The target was a carboxymuconolactone decarboxylase-like domain-containing protein from an unclassified Pseudofrankia.

Target sequence: MHVHPVRPEPRVGPLAESEWTEEMRELLSWGTPDGQPRRAEYLTTLVRHPRLYRQYARYATFLLTRGTLPGRDRELAVLRNAWLCRGQLEWGEHVEIAREVGLTTAEIEQVIAGPDHEAWAPDDAAIIRAVDELHADSVISDETWAILAQRLDAPQLIELIQLVGTYAMTAWLQNSLRVLLRPGNAGLAAR

Starting minibinder: DDKFTDSEVFKMVEEYLDEYNKNNPDSDDDDAFSQFVFELFKKLIEQGASRKQALKQIRLAFKI

All structures and binding effects described here are computed predictions, not experimental findings.

The first step was R59->L/I64->F. Binder R59 formed a salt bridge with target D34, and the C-terminal I64 lay against target R38. Predicted affinity fell sharply, and the starting design remained the running best. The variant could not be placed reliably, leaving both the lost charge and the bulkier terminus as possible causes.

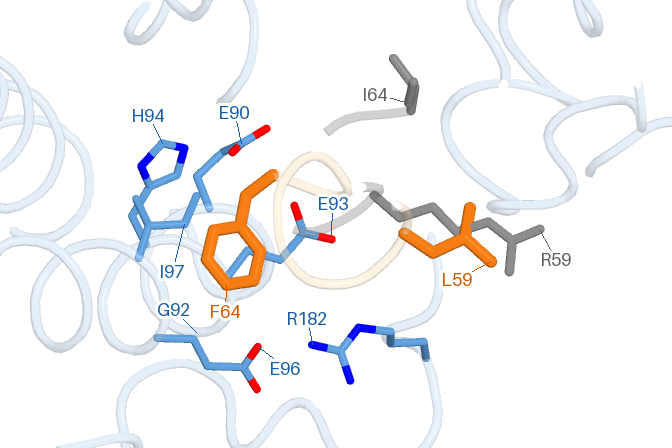
R59->L/I64->F is laid onto the earlier pose near target E93, E96 and I97, with old side chains gray, new ones orange and target residues blue. In every panel, a dashed line is a polar contact in that particular model; the description keeps to bonds found in a majority of the models.

V37->S/F41->M altered the binder's second helix, where V37 touched target G31 and P33, and F41 touched target P33 and D34. The modelled hold loosened greatly, and no dependable pose emerged. Both edits probably thinned the nonpolar cover over this target loop.

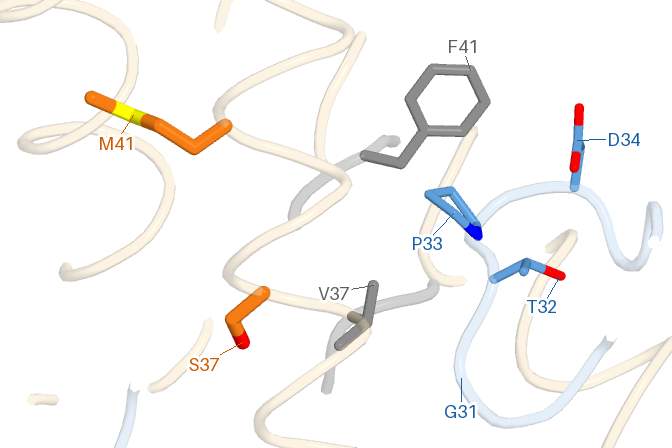
V37->S/F41->M is shown with target G31 through D34.

In the binder's third helix, L55->I/F62->Y replaced a leucine resting on target P33 and D34 and a phenylalanine resting on target T65. This form was predicted to grip less tightly. The new residues kept the same partners, so the contacts did not explain the loss.

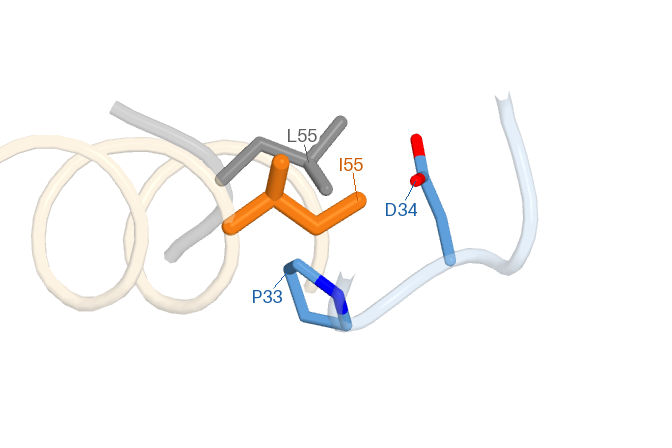
L55->I is shown beside target P33 and D34.

Next came E14->Q/D30->P. Binder E14 had no lasting contact, whereas D30 lay against target W30 and R58, hydrogen-bonded to W30 through its backbone, and formed salt bridges with target R54 and R58. With these edits, computed binding stayed about level, and neither was kept. Proline preserved the packing and backbone bond, suggesting that the salt bridges were dispensable.

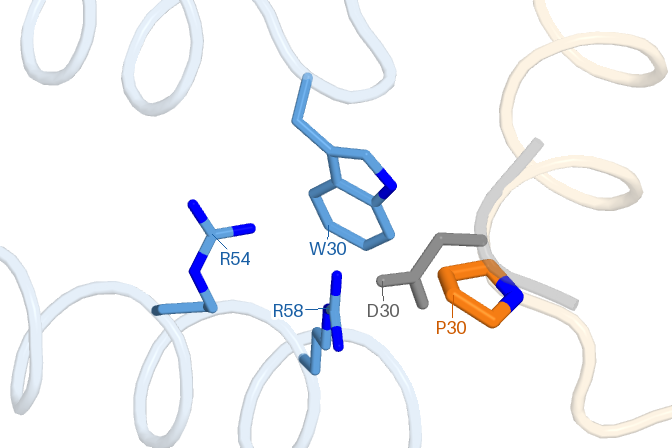
D30->P is shown with target W30, R54 and R58.

F10->I/K63->D changed binder F10, which touched target E100, and K63, which lay along target L64, H94 and I97, hydrogen-bonded to H94 and paired with E90 and E93. In the model, the variant looked like a far worse binder than the running best. Its placement was uncertain, but aspartate would plausibly be repelled by the glutamates that had attracted lysine.

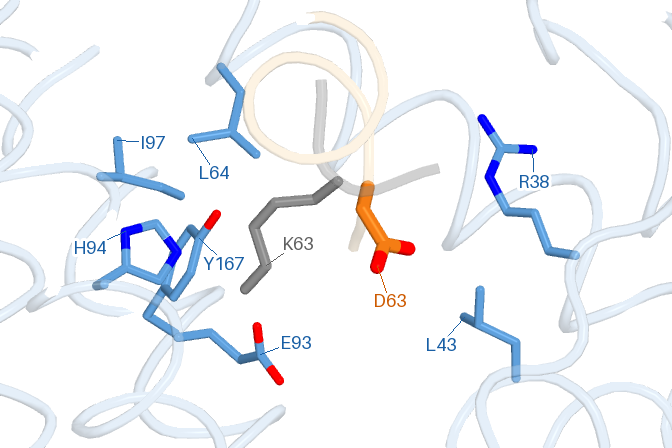
K63->D appears among target L64, E93, H94 and I97.

F38->W/K63->N replaced the same lysine along with binder F38, which only grazed target P33. Incorporating the pair reduced predicted affinity. Tryptophan likewise grazed P33, while asparagine retained only target L64, probably being too short, as well as uncharged, to engage the acidic site.

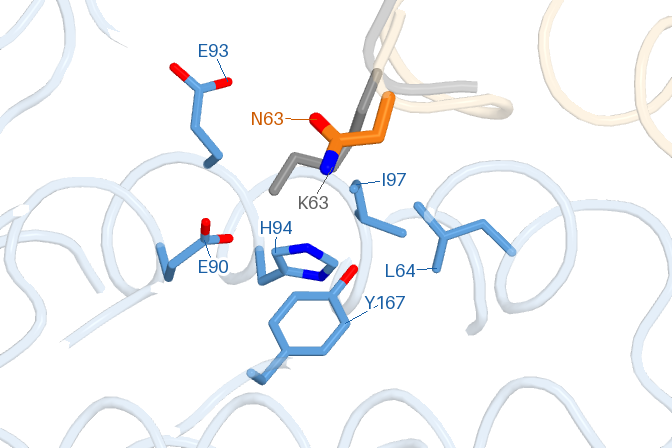
K63->N appears with target L64, E90, E93 and H94.

F10->L/F62->L exchanged the binder rings that met target E100 and T65, respectively. Computed affinity dropped steeply, with no trustworthy pose to inspect. Leucine may have lacked the broad packing face of phenylalanine at one or both positions.

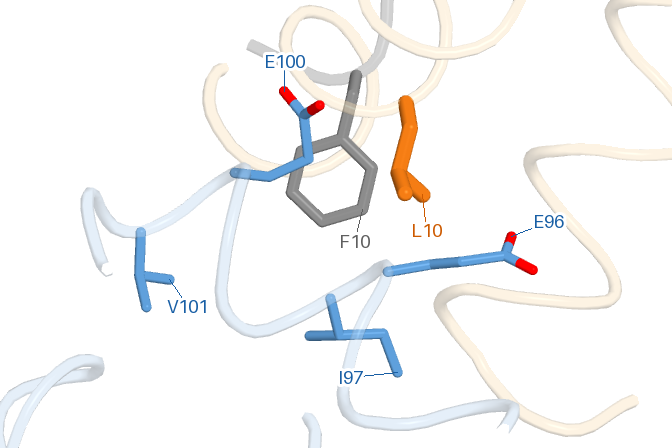
F10->L is shown near target E96, I97, E100 and V101.

A32->E/I64->P involved binder A32, which had no steady partner, and I64, which leaned on target R38. The predicted hold became much looser, and the binding arrangement was unresolved. Proline may have distorted the terminus, although the added charge could also have contributed.

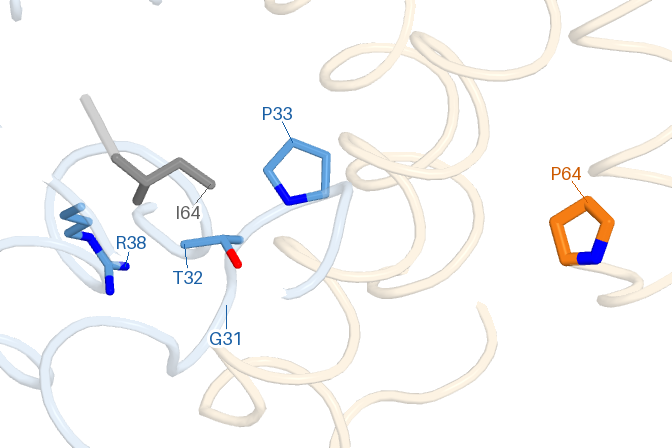
I64->P is laid onto the earlier pose beside target G31, T32, P33 and R38.

F33->Y/F38->Y added hydroxyls to binder F33, seated against target W30, T61 and T65, and to F38, at the edge of target P33. The modelled grip was weaker. Binder Y33 hydrogen-bonded to target T65 and touched W30, T61 and R66; binder Y38 stayed marginal, and V37 gained target T32. The new bond may not have repaid the cost of removing water from a hydroxyl.

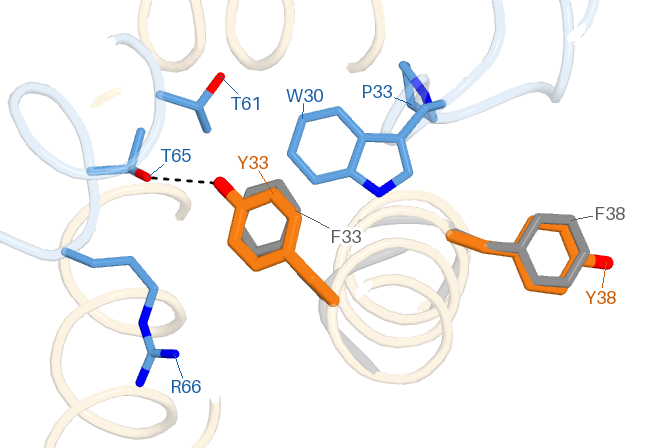
F33->Y/F38->Y is shown with target W30, P33, T61, T65 and R66.

L17->Y/D30->W enlarged binder L17, which touched target T65, and D30, which engaged target W30, R54 and R58. With both applied, predicted binding fell a long way. Tyrosine bonded to the backbone of target T65, and tryptophan spread over target W30, A57, R58 and T61. Despite further polar gains, binder N21 lost its bond to target T65 and its packing on R66, and binder F33 left target W30. The large rings may have displaced their neighbours.

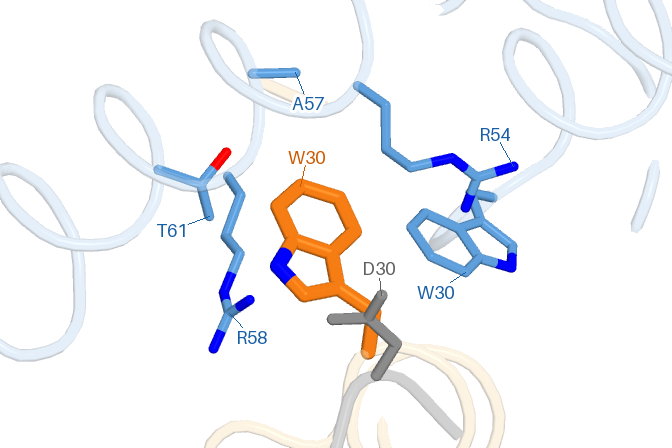
D30->W appears with target W30, R54, A57, R58 and T61.

D30->P/F38->K changed that same aspartate and the binder ring that skimmed target P33. The variant looked like a better binder in the prediction and became the running best. Proline again kept the packing and backbone bond, while lysine brushed target T32, P33 and G35. Binder I64 gained target G31, and binder S34 lost its bond to target W30. The earlier neutral result with proline pointed toward F38->K, perhaps because lysine suited an exposed rim, but neither edit was tested alone.

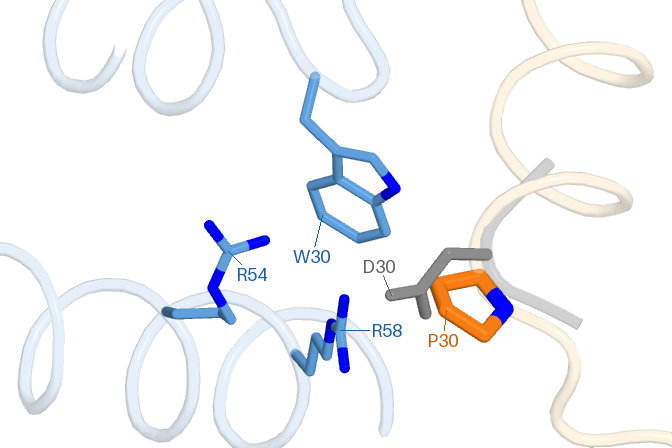
D30->P is drawn beside target W30, R54 and R58.

On that background came S27->N/R59->L. Binder S27 bonded through its backbone to target R66, and R59 now scarcely reached target D34. Incorporating these edits boosted predicted affinity, and both were carried forward. Asparagine kept the backbone bond, leucine settled on target P33, and binder I64 traded target G31 for L43, Y56 and A57. Better nonpolar packing was a plausible cause. The earlier loss with R59->L may therefore have reflected I64->F or the different background.

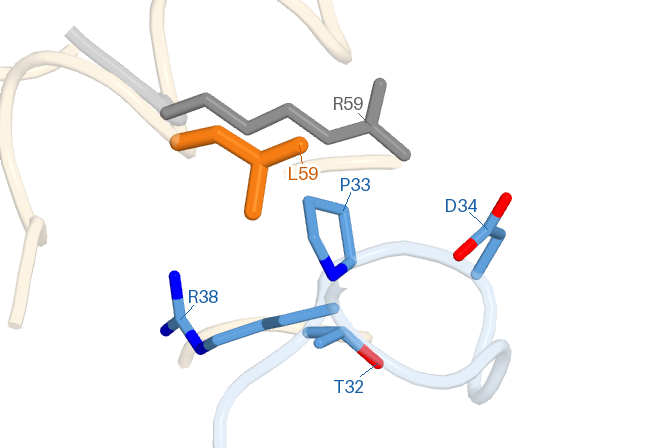
R59->L is shown with target T32, P33, D34 and R38.

K63->Q/I64->F altered the binder's tail, where lysine engaged target L64, E90, E93 and H94, and isoleucine touched target R38, L43, Y56 and A57. Predicted affinity went down. Glutamine retained only target E93, through packing and a hydrogen bond. Phenylalanine exchanged target R38 for A60 and made a backbone bond to Y56, apparently too little to offset the lost salt bridges.

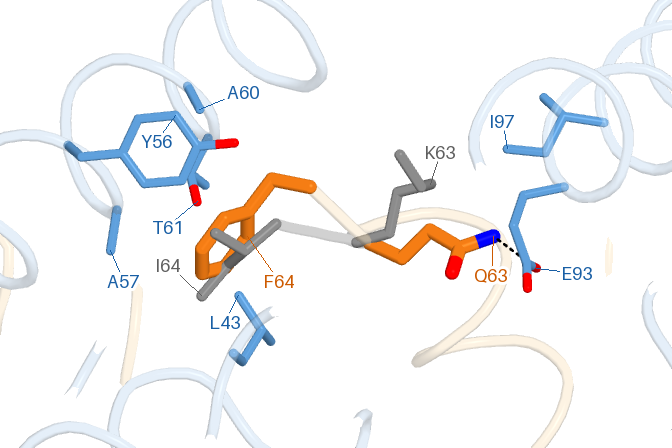
K63->Q/I64->F appears with target L43, Y56, A57, A60 and E93.

S7->H/L17->I fell in the binder's first helix, where S7 hydrogen-bonded to target E100 and L17 rested on target T65. The computed hold slackened greatly. Both contacts survived, but binder K63 lost target L64, E90 and H94 and approached the like-charged target R182. The altered shapes may have shifted the binder enough to unseat its tail.

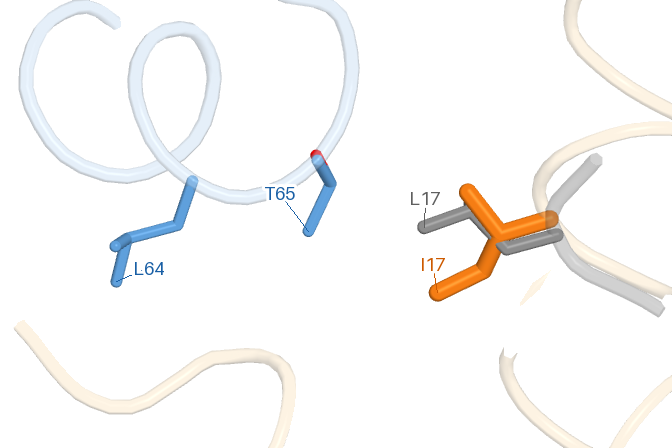
L17->I is shown beside target L64 and T65.

F62->M/K63->Q replaced binder F62, which touched target T65 and bonded through its backbone to R38, and the lysine paired with target E90 and E93. This form was predicted to grip less firmly. Methionine kept only target T65, glutamine merely lay against E93, and binder I64 lost target R38 and Y56 while gaining A60. The missing charge was again a likely contributor.

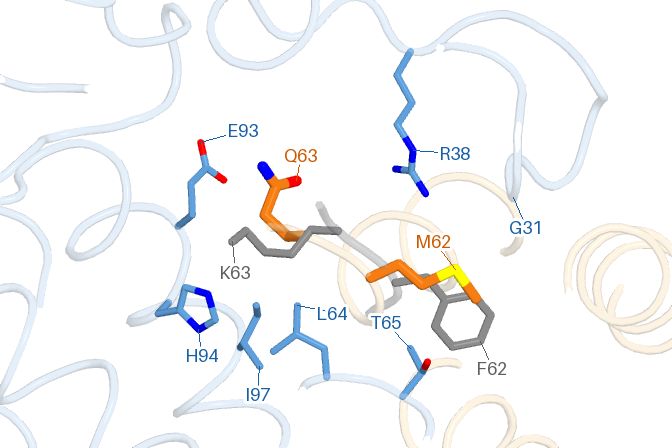
F62->M/K63->Q is shown with target R38, L64, T65, E93 and H94.

K43->L/I64->F changed binder K43, which had no regular contact, and I64, lodged against target R38, L43, Y56 and A57. With this pair applied, expected binding declined. Phenylalanine added target Y53 and A60 and a backbone bond to Y56, but binder K63 stopped packing against target L64 and H94. The ring may have gained its contacts at its neighbour's expense.

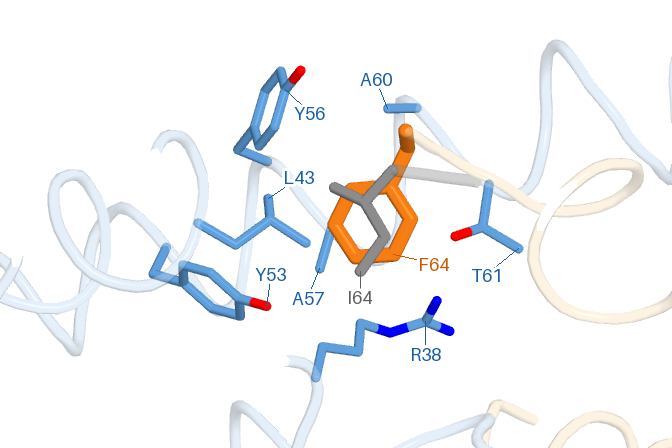
I64->F appears among target R38, L43, Y53, Y56, A57 and A60.

S7->H/E46->A replaced the binder serine bonded to target E100 and a glutamate with no persistent partner. The variant looked like a worse binder than the running best in the model. Histidine kept the bond, yet binder I64 lost target R38 and Y56; the local contacts offered no clear reason.

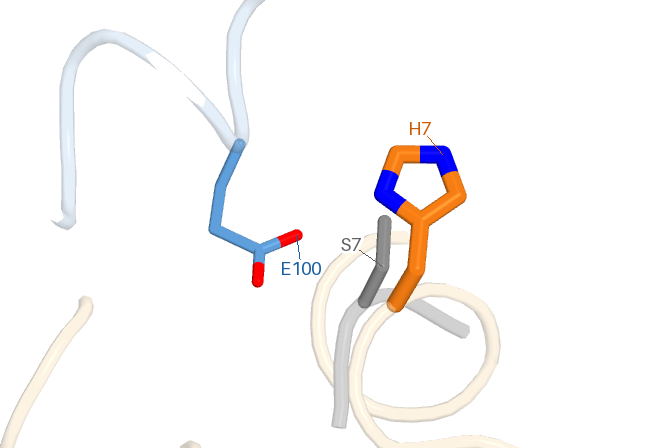
S7->H is shown with target E100.

The best design overall carried S27->N/D30->P/F38->K/R59->L. It was predicted to bind far better than the start, with a confidently modelled interface.

Final sequence: DDKFTDSEVFKMVEEYLDEYNKNNPDNDDPDAFSQFVKELFKKLIEQGASRKQALKQILLAFKI

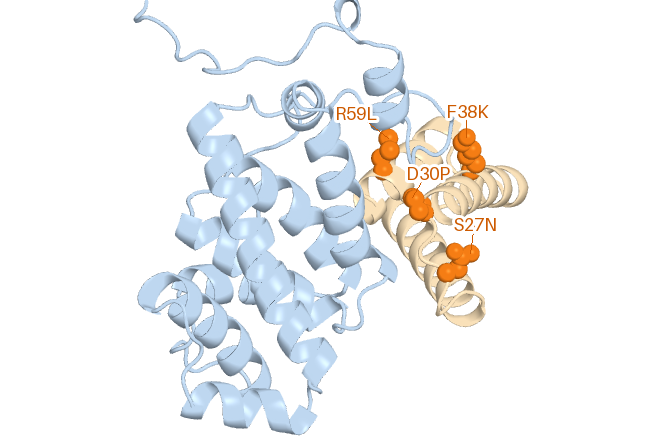
The final complex is shown with the target pale blue, the binder pale orange and side chains that differ from the start as orange spheres.

The predictions favored a binder that covered target P33 with nonpolar V37, F41, L55, I58 and L59, and met target T65 with L17, F33 and F62. Around these, binder S7 and F10 engaged target E100, binder N21, N24, N27 and D28 made polar contacts with target R66, and binder P30 lay against target W30 and R58 without needing a charge. Lysine suited the binder's rim at position 38. In the tail, the favored pairing was a long, positive K63 reaching target E90 and E93, with an aliphatic I64 against target R38, L43, Y56 and A57.

Because edits came in pairs, individual preferences remained inferences. The predictions nevertheless argued against removing the charge at binder position 63, thinning the cover over target P33, replacing the phenylalanines that carried the interface, or putting rings at binder positions 7, 17 and 64, even where a ring added contacts.